Researcher: Which surface of the target does this nanobody cover?

Modeller: It covers a patch of thymidylate synthase from Lactobacillaceae, centred on a helix and the loop that follows it, where charged and hydrophobic side chains lie close together. All structures and binding effects here come from computation, not measurement.

Researcher: The target sequence is: MSIKRPQNFLKISSRDDFRQWLAKNYNQASECWIIVKRGVPKGNNHFWYIDAVEEAMCFGWIDSTYKVITPGQPAAQRFVPRKPGSIWSELNKARCIRMEDLGRMTEAGRAKLPNMDPALFKIDKRIKRALKRRPGAWEFFCNCPPLYQRVRVDTIQIKSNQPKLFRSRMTKFANACRDHKLIGQWNDGGRLSNIYK

The starting nanobody is: EVQLVESGGGVVQPGGSLRLSCAASGSISSIGYMAWYRQAPGKQRELVALINIEDYILSADSVKGRFTISRVNAKDTVYLQMNSLRPEDTALYYCYMRPPGGWGGGGYWGQGTLVTVSS

Folding the sequences together gives this model.
């Protein structure tokens, strides 16, 4: 007999259905599993992974494991309550601002937020130095959208205690700035365009 | 200097209808959502309904099926159609418009329009 099995495999196909389940269950359930469309959102004809992430954070929930639960069926995305004291990415902070600006955020989600003061974000001096050593890179960086700056720097800084990975990400990013190129996903297909403007 | 101006409040009998409207008197550069709140005497202000720039609508359970929020595209105008009014709907109704402002950004409040439902 299995000692563990997935709980709350939801048969839903829209963000509004997921929101309704969350509203009833966010403080009683320990997990759920849903089928979502992966990738950068285009239009509103699908239940996108990012739609689910947005609704989940409105209730203090977060995505976790993505895997096949039933052989022969599509992989499912797991969602769970966010643990107290968990680390917040700059991208997820921006998503919460968007949910607040759109009136979708709830008190349950607000209760799980970290200190959201934008002034707490700081750029590691090693990253600044790498940009300034490359012709034109610092100037390009300073003219990038503020959210892009935050999200890219955040993906480097979260590896501060892994020096090889930190340097690798920093070098790739600084070289992209020298080459006047944006790299990586940072704005959820444009949804976050007005954050920090 | 933006001011929100509500209209359409009044006294009606139970089962009656009212339509509230709200418009900005100045220019608001962008709006994330527009909403109606209400406050009955001795109670906390509560959300009645909101509509956001993506046309997502949220309504309080107590008004679902009776109240309909709508907006005029490209204008800073929001409406609340109130049908099947009940005495417990008696309150001062406030228009609220929230620009995207990030952390701690505020919105604009109207002065309120009174709705009284009584026999």
């Amino acid at each position: 007999m299995s000692i563990k099995r997935p709980q709350n495999f939801l048969k839903i196909s829209s963000r509004d259905d997921f929101r309704q389940w969350l509203a009833k269950n966010y403080n009683q359930a320990s997990e759920c599993w849903i089928i979502v469309k992966r990738g950068v959102p285009k239009g509103n004809n699908h239940f996108w992974y990012i739609d689910a992430v947005e609704e989940a954070m409105c209730f203090g929930w977060i995505d976790s494991t993505y895997k096949v639960i039933t052989p022969g069926q599509p992989a499912a995305q797991r969602f769970v309550p966010r643990k107290p004291g968990s680390i917040w990415s700059e991208l997820n902070k921006a998503r919460c601002i968007r949910m607040e600006d759109l009136g979708r955020m709830t008190e349950a989600g607000r209760a799980k937020l970290p200190n959201m003061d934008p002034a707490l974000f700081k750029i590691d001096k090693r990253i600044k130095r790498a940009l300034k050593r490359r012709p034109g890179a610092w100037e390009f960086f300073c003219n990038c959208p503020p959210l892009y700056q935050r999200v890219r720097v955040d993906t480097i800084q979260i590896k501060s205690n892994q020096p090889k990975l930190f340097r690798s990400r920093m070098t790739k990013f600084a070289n992209a700035c020298r080459d006047h190129k944006l790299i990586g996903q940072w704005n959820d297909g444009g949804r976050l365009s007005n954050i920090y403007k | 200097e933006v001011q929100l101006v509500e209209s359409g409040g009044g006294v009606v009998q139970p089962g009656g209808s009212l339509r509230l409207s709200c418009a900005a008197s100045g220019s608001i550069s962008s709006i994330g959502y527009m909403a109606w709140y209400r406050q009955a005497p001795g109670k906390q202000r509560e959300l009645v309904a909101l509509i956001n720039i993506e046309d997502y609508i949220l309504s309080a359970d107590s008004v679902k099926g009776r109240f309909t929020i709508s907006r005029v595209n490209a204008k800073d105008t929001v409406y609340l159609q109130m049908n099947s009014l009940r005495p417990e709907d008696t309150a001062l109704y406030y228009c609220y418009m929230r620009p995207p402002g990030g952390w701690g950004g505020g919105g604009y409040w109207g002065q309120g329009t009174l709705v009284t439902v009584s026999s």

Numbering runs sequentially along each chain, without an antibody scheme. What does Tyr33Phe do in the binder's CDR1?

Modeller: It ranks far worse than the starting design, our baseline. Tyr33 rests against target Leu102 and Gly103, while the phenylalanine candidate has no reliable predicted placement. Only a hydroxyl is removed, which suggests that this group matters, although the contacts do not show why.

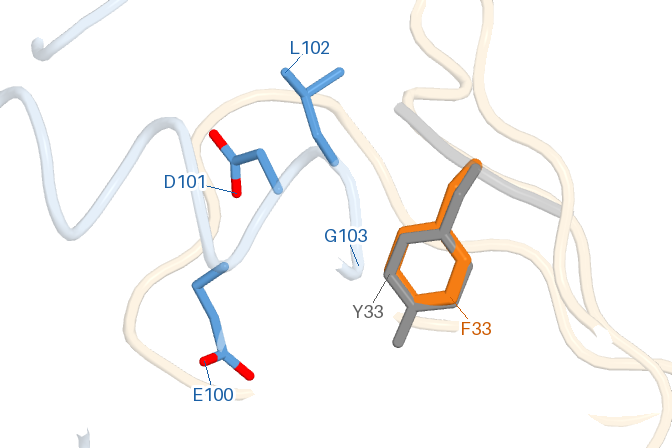
Tyr33Phe overlaid on the baseline pose, with the old side chain gray, the new one orange and target Glu100, Asp101, Leu102 and Gly103 blue. Only one of the repeated predictions is pictured each time, with dashes for its possible hydrogen bonds; the discussion ignores those that don't recur across predictions.

Researcher: What about Leu50Thr in CDR2?

Modeller: This mutation is predicted to destabilize the complex greatly. Leu50 lies against target Gly103, whose lack of a side chain leaves the backbone accessible. The shorter, beta-branched threonine may fail to reach it, but the candidate's pose is too uncertain to tell.

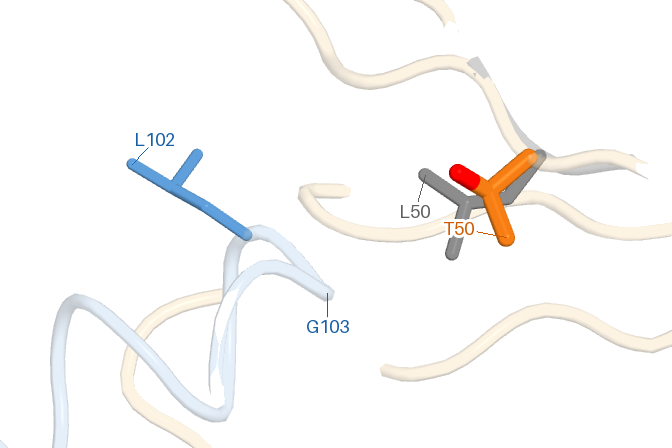
Leu50Thr overlaid on the baseline pose beside target Leu102 and Gly103.

Researcher: How does Tyr33Asp/Tyr56Trp/Leu58Phe fare, across CDR1 and CDR2?

Modeller: It ranks much worse. It replaces both the Tyr33 ring and Tyr56, which hydrogen-bonds to target Arg19 and leans against target Arg104. Binder Leu58 only grazes target Gly103. No dependable pose emerges, and the loss cannot be assigned to one mutation.

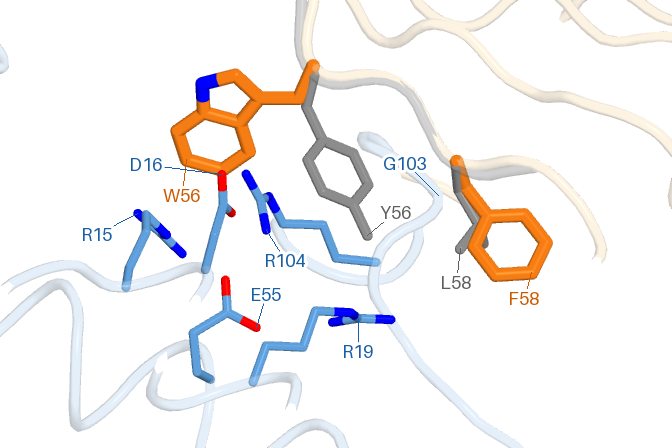
Tyr56Trp and Leu58Phe overlaid on the baseline pose near target Arg15, Arg19, Gly103 and Arg104.

Researcher: And Tyr56Ile alone?

Modeller: A large destabilization is predicted. Isoleucine cannot replace the tyrosine's hydrogen bond to target Arg19, and the binder is no longer placed with confidence. A purely aliphatic side chain is probably a poor partner for the two target arginines here.

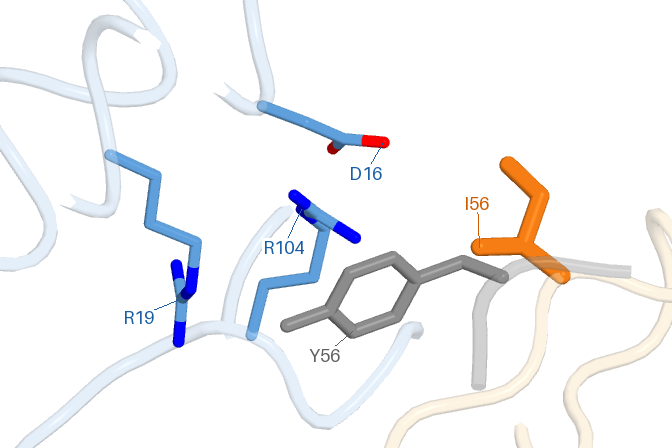
Tyr56Ile with target Asp16, Arg19 and Arg104.

Researcher: What happens with Pro100Ser in CDR3?

Modeller: It ranks better and becomes the baseline. Serine sits against target Asp101 just as proline does, so the contacts do not explain the gain. Removing proline's backbone constraint may let the loop settle more comfortably.

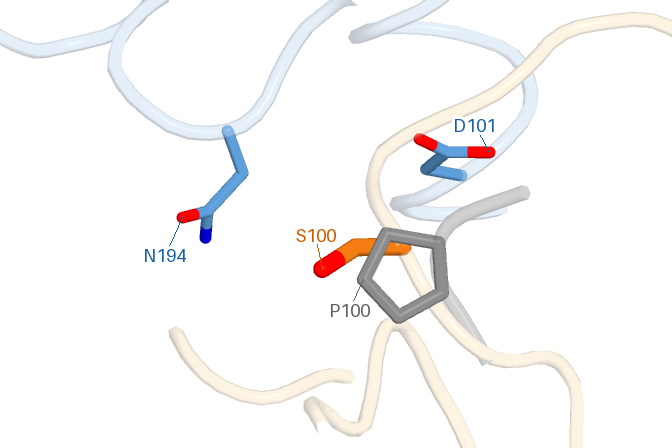
Pro100Ser with target Asp101 and Asn194.

Researcher: On that baseline, what does Tyr56Gln do?

Modeller: It is predicted to stabilize the complex and is carried forward. Glutamine gives up the hydrogen bond to target Arg19 and forms one with target Arg104, while still lying against that residue. Its amide oxygen is a natural acceptor for arginine.

The surroundings shift too. Binder Leu58 now meets both arginines, perhaps because the bulky ring is gone. Binder Arg98 switches its salt bridge from target Asp101 to target Glu100, and binder Tyr33 loses a contact with target Asp101.

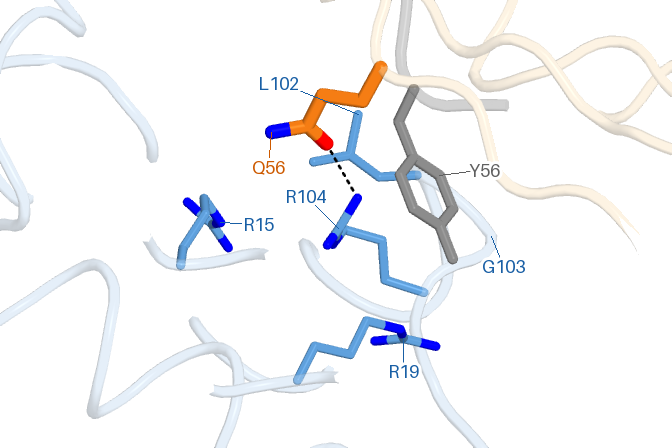
Tyr56Gln with target Arg15, Arg19, Leu102, Gly103 and Arg104.

Researcher: How about Ile53Val/Arg98Lys/Ser100Arg, spanning CDR2 and CDR3?

Modeller: This candidate ranks better, so all three mutations enter the baseline. Val53, like isoleucine, only brushes target Leu102. Lys98 loses the salt bridge to target Glu100 and finds no lasting partner, while Arg100 keeps serine's contact with target Asp101. Elsewhere, the backbone of binder Gly104 gains a hydrogen bond to target Glu100. That bond, or a positive charge beside the aspartate, could help, but no single mutation can take the credit.

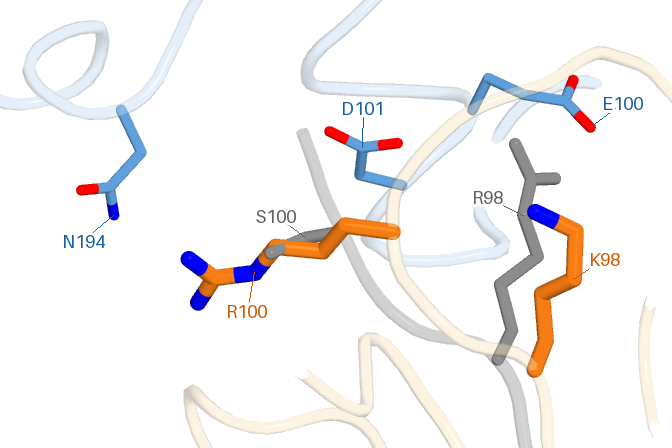
Ser100Arg and Arg98Lys with target Glu100, Asp101 and Asn194.

Researcher: What does Arg100Lys do?

Modeller: The ranking is essentially unchanged, and the baseline keeps arginine. Both residues lie against target Asp101, and both are long and positively charged, so arginine's particular head group appears unnecessary.

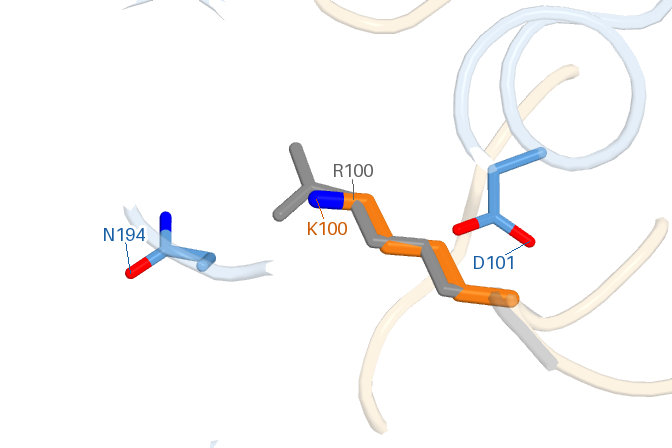
Arg100Lys with target Asp101 and Asn194.

Researcher: And Leu50Phe?

Modeller: It ranks far worse. Phenylalanine retains leucine's contact with target Gly103 and also reaches target Leu102, but binder Leu58 loses its contact with target Arg104. The larger ring may displace the neighbouring part of CDR2, costing more than the added contact provides.

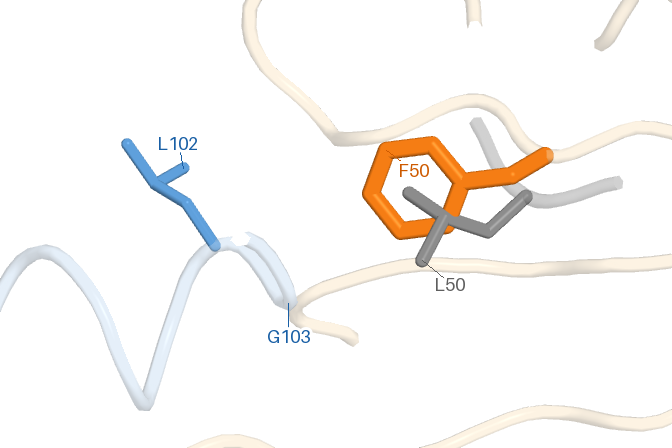
Leu50Phe with target Leu102 and Gly103.

Researcher: What comes of Asn52Gln, also in CDR2?

Modeller: It is predicted to destabilize the complex severely. Asn52 nestles against target Leu102 and hydrogen-bonds to its backbone, whereas the glutamine candidate has no trustworthy pose. Glutamine carries the same amide one carbon farther out, which suggests that this bond depends on precise reach.

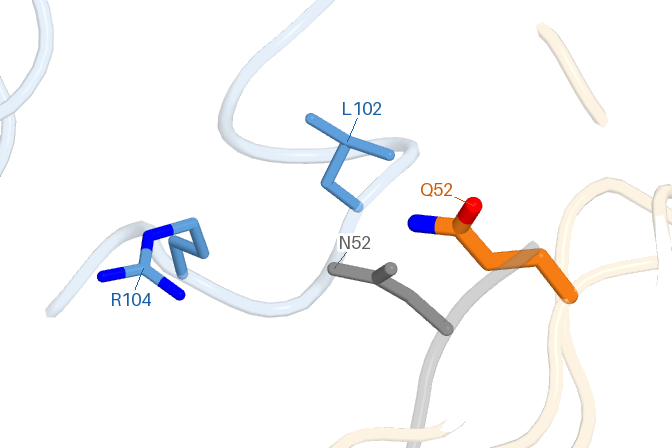
Asn52Gln with target Leu102 and Arg104.

Researcher: How does Tyr33Gln compare with the baseline?

Modeller: It ranks much worse. Glutamine forms a hydrogen bond to the backbone of target Glu100, but the ring's contacts with target Leu102 and Gly103 disappear, as does the bond from binder Gly104 to target Glu100. Taken with the phenylalanine result, this suggests that the position needs both a ring and a polar tip.

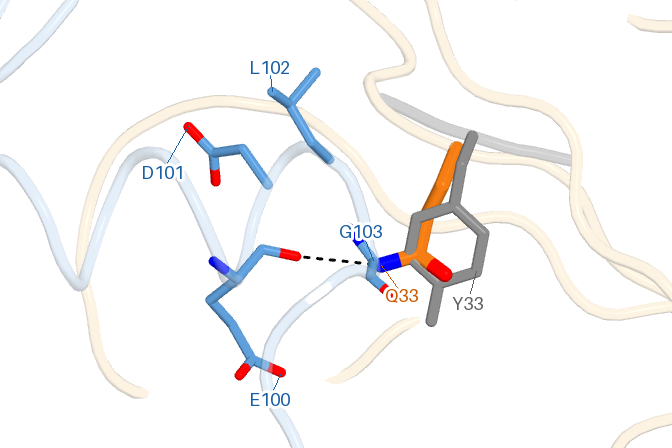
Tyr33Gln with target Glu100, Asp101, Leu102 and Gly103.

Researcher: And Leu50Gln?

Modeller: This one ranks about level with the baseline, so leucine stays. Glutamine exchanges nonpolar contact with target Gly103 for a hydrogen bond to its backbone, while binder Gln56 loses its bond to target Arg104. The gain and loss may cancel. Given the threonine and phenylalanine results, size and shape seem to matter more here than polarity.

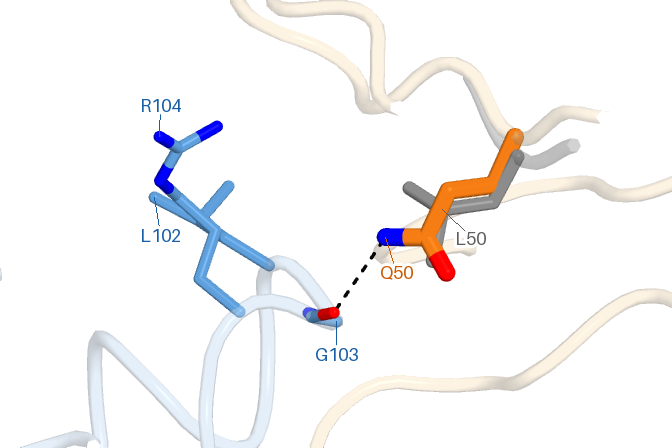
Leu50Gln with target Leu102, Gly103 and Arg104.

Researcher: What about Gly32Ser/Asn52Gln/Arg100Pro, with a mutation in each CDR?

Modeller: Together they are predicted to destabilize the complex greatly. In the baseline, binder Gly32 skims target Asp101 and Leu102, Asn52 bonds to that leucine's backbone, and Arg100 meets the aspartate. The candidate cannot be positioned reliably. Asn52Gln is very unfavorable alone and could be enough to explain this, leaving the effects of the other two unknown.

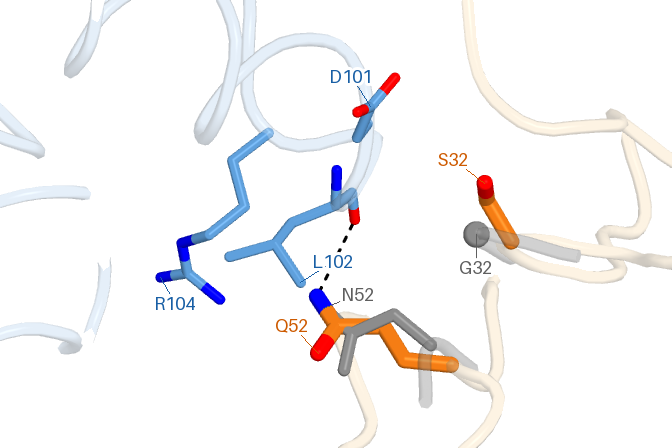
Asn52Gln and Gly32Ser with target Asp101, Leu102 and Arg104.

Researcher: How does Tyr33Gln/Asn52Phe/Leu58Tyr fare?

Modeller: It ranks far worse, with no well-defined pose. It alters two binder residues that hold target Leu102, along with Leu58, which lies against target Arg19 and Arg104. Tyr33Gln is already costly alone, and a phenylalanine side chain cannot supply asparagine's hydrogen bond, but the contributions cannot be separated.

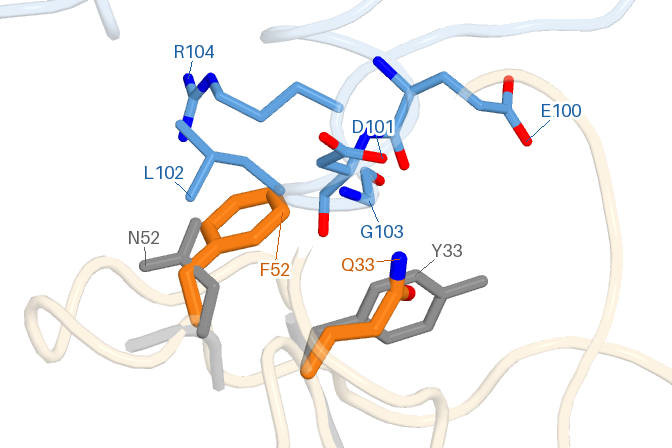
Asn52Phe and Tyr33Gln overlaid on the baseline pose beside target Glu100 through Arg104.

Researcher: What does Trp103Phe do in CDR3?

Modeller: Predicted stability stays about the same, and tryptophan is retained. Either ring contacts target Cys96, Ile97, Glu100, Leu113 and Met116. This largely hydrophobic patch seems to be served as well by the smaller aromatic group.

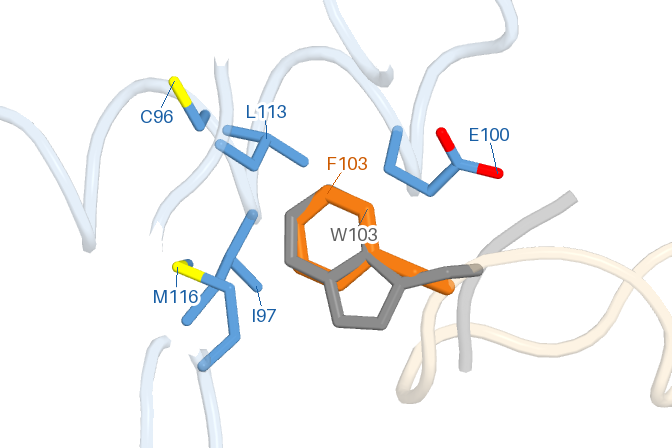
Trp103Phe with target Cys96, Ile97, Glu100, Leu113 and Met116.

Researcher: Which design ranks best overall?

Modeller: The one carrying Ile53Val/Tyr56Gln/Arg98Lys/Pro100Arg relative to the start. It ranks far better than the starting nanobody, and its interface is predicted with confidence.

Its sequence is: EVQLVESGGGVVQPGGSLRLSCAASGSISSIGYMAWYRQAPGKQRELVALINVEDQILSADSVKGRFTISRVNAKDTVYLQMNSLRPEDTALYYCYMKPRGGWGGGGYWGQGTLVTVSS

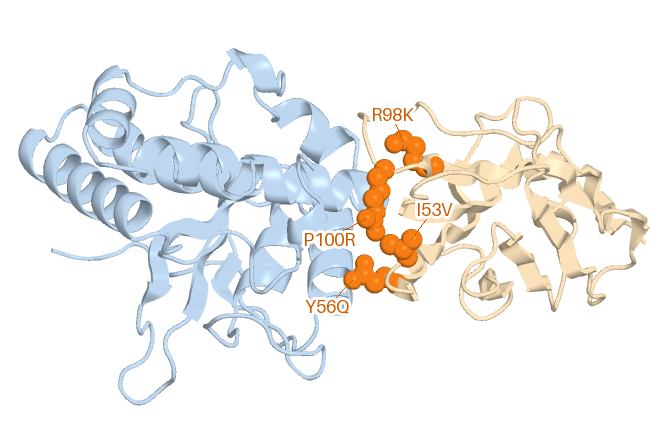
The whole final complex, with the target pale blue, the binder pale orange and the side chains that differ from the start as orange spheres.

Researcher: So what does this target want from a binder?

Modeller: The predictions favor a close fit around target Leu102 and Gly103. On the binder, that means tyrosine at 33, asparagine at 52 for the bond to the target backbone, and a medium-sized leucine or glutamine at 50. Beside target Arg19 and Arg104, they favor binder Gln56 as a hydrogen-bond partner, with Leu58 alongside. Binder Glu54 forms a modelled salt bridge with target Arg98, though no candidate tests its importance.

In CDR3, either tryptophan or phenylalanine at 103 covers the hydrophobic patch. At 100, serine ranks above proline, and arginine and lysine do comparably well in the best design. The backbones of binder Gly101 and Gly104 bond to target Asp101 and Glu100, respectively.

The predictions argue against phenylalanine or glutamine at 33, threonine or phenylalanine at 50, a longer amide at 52, and isoleucine at 56. Around target Leu102, even a conservative mutation can carry a large predicted cost, and any new contact has to be weighed against those it displaces.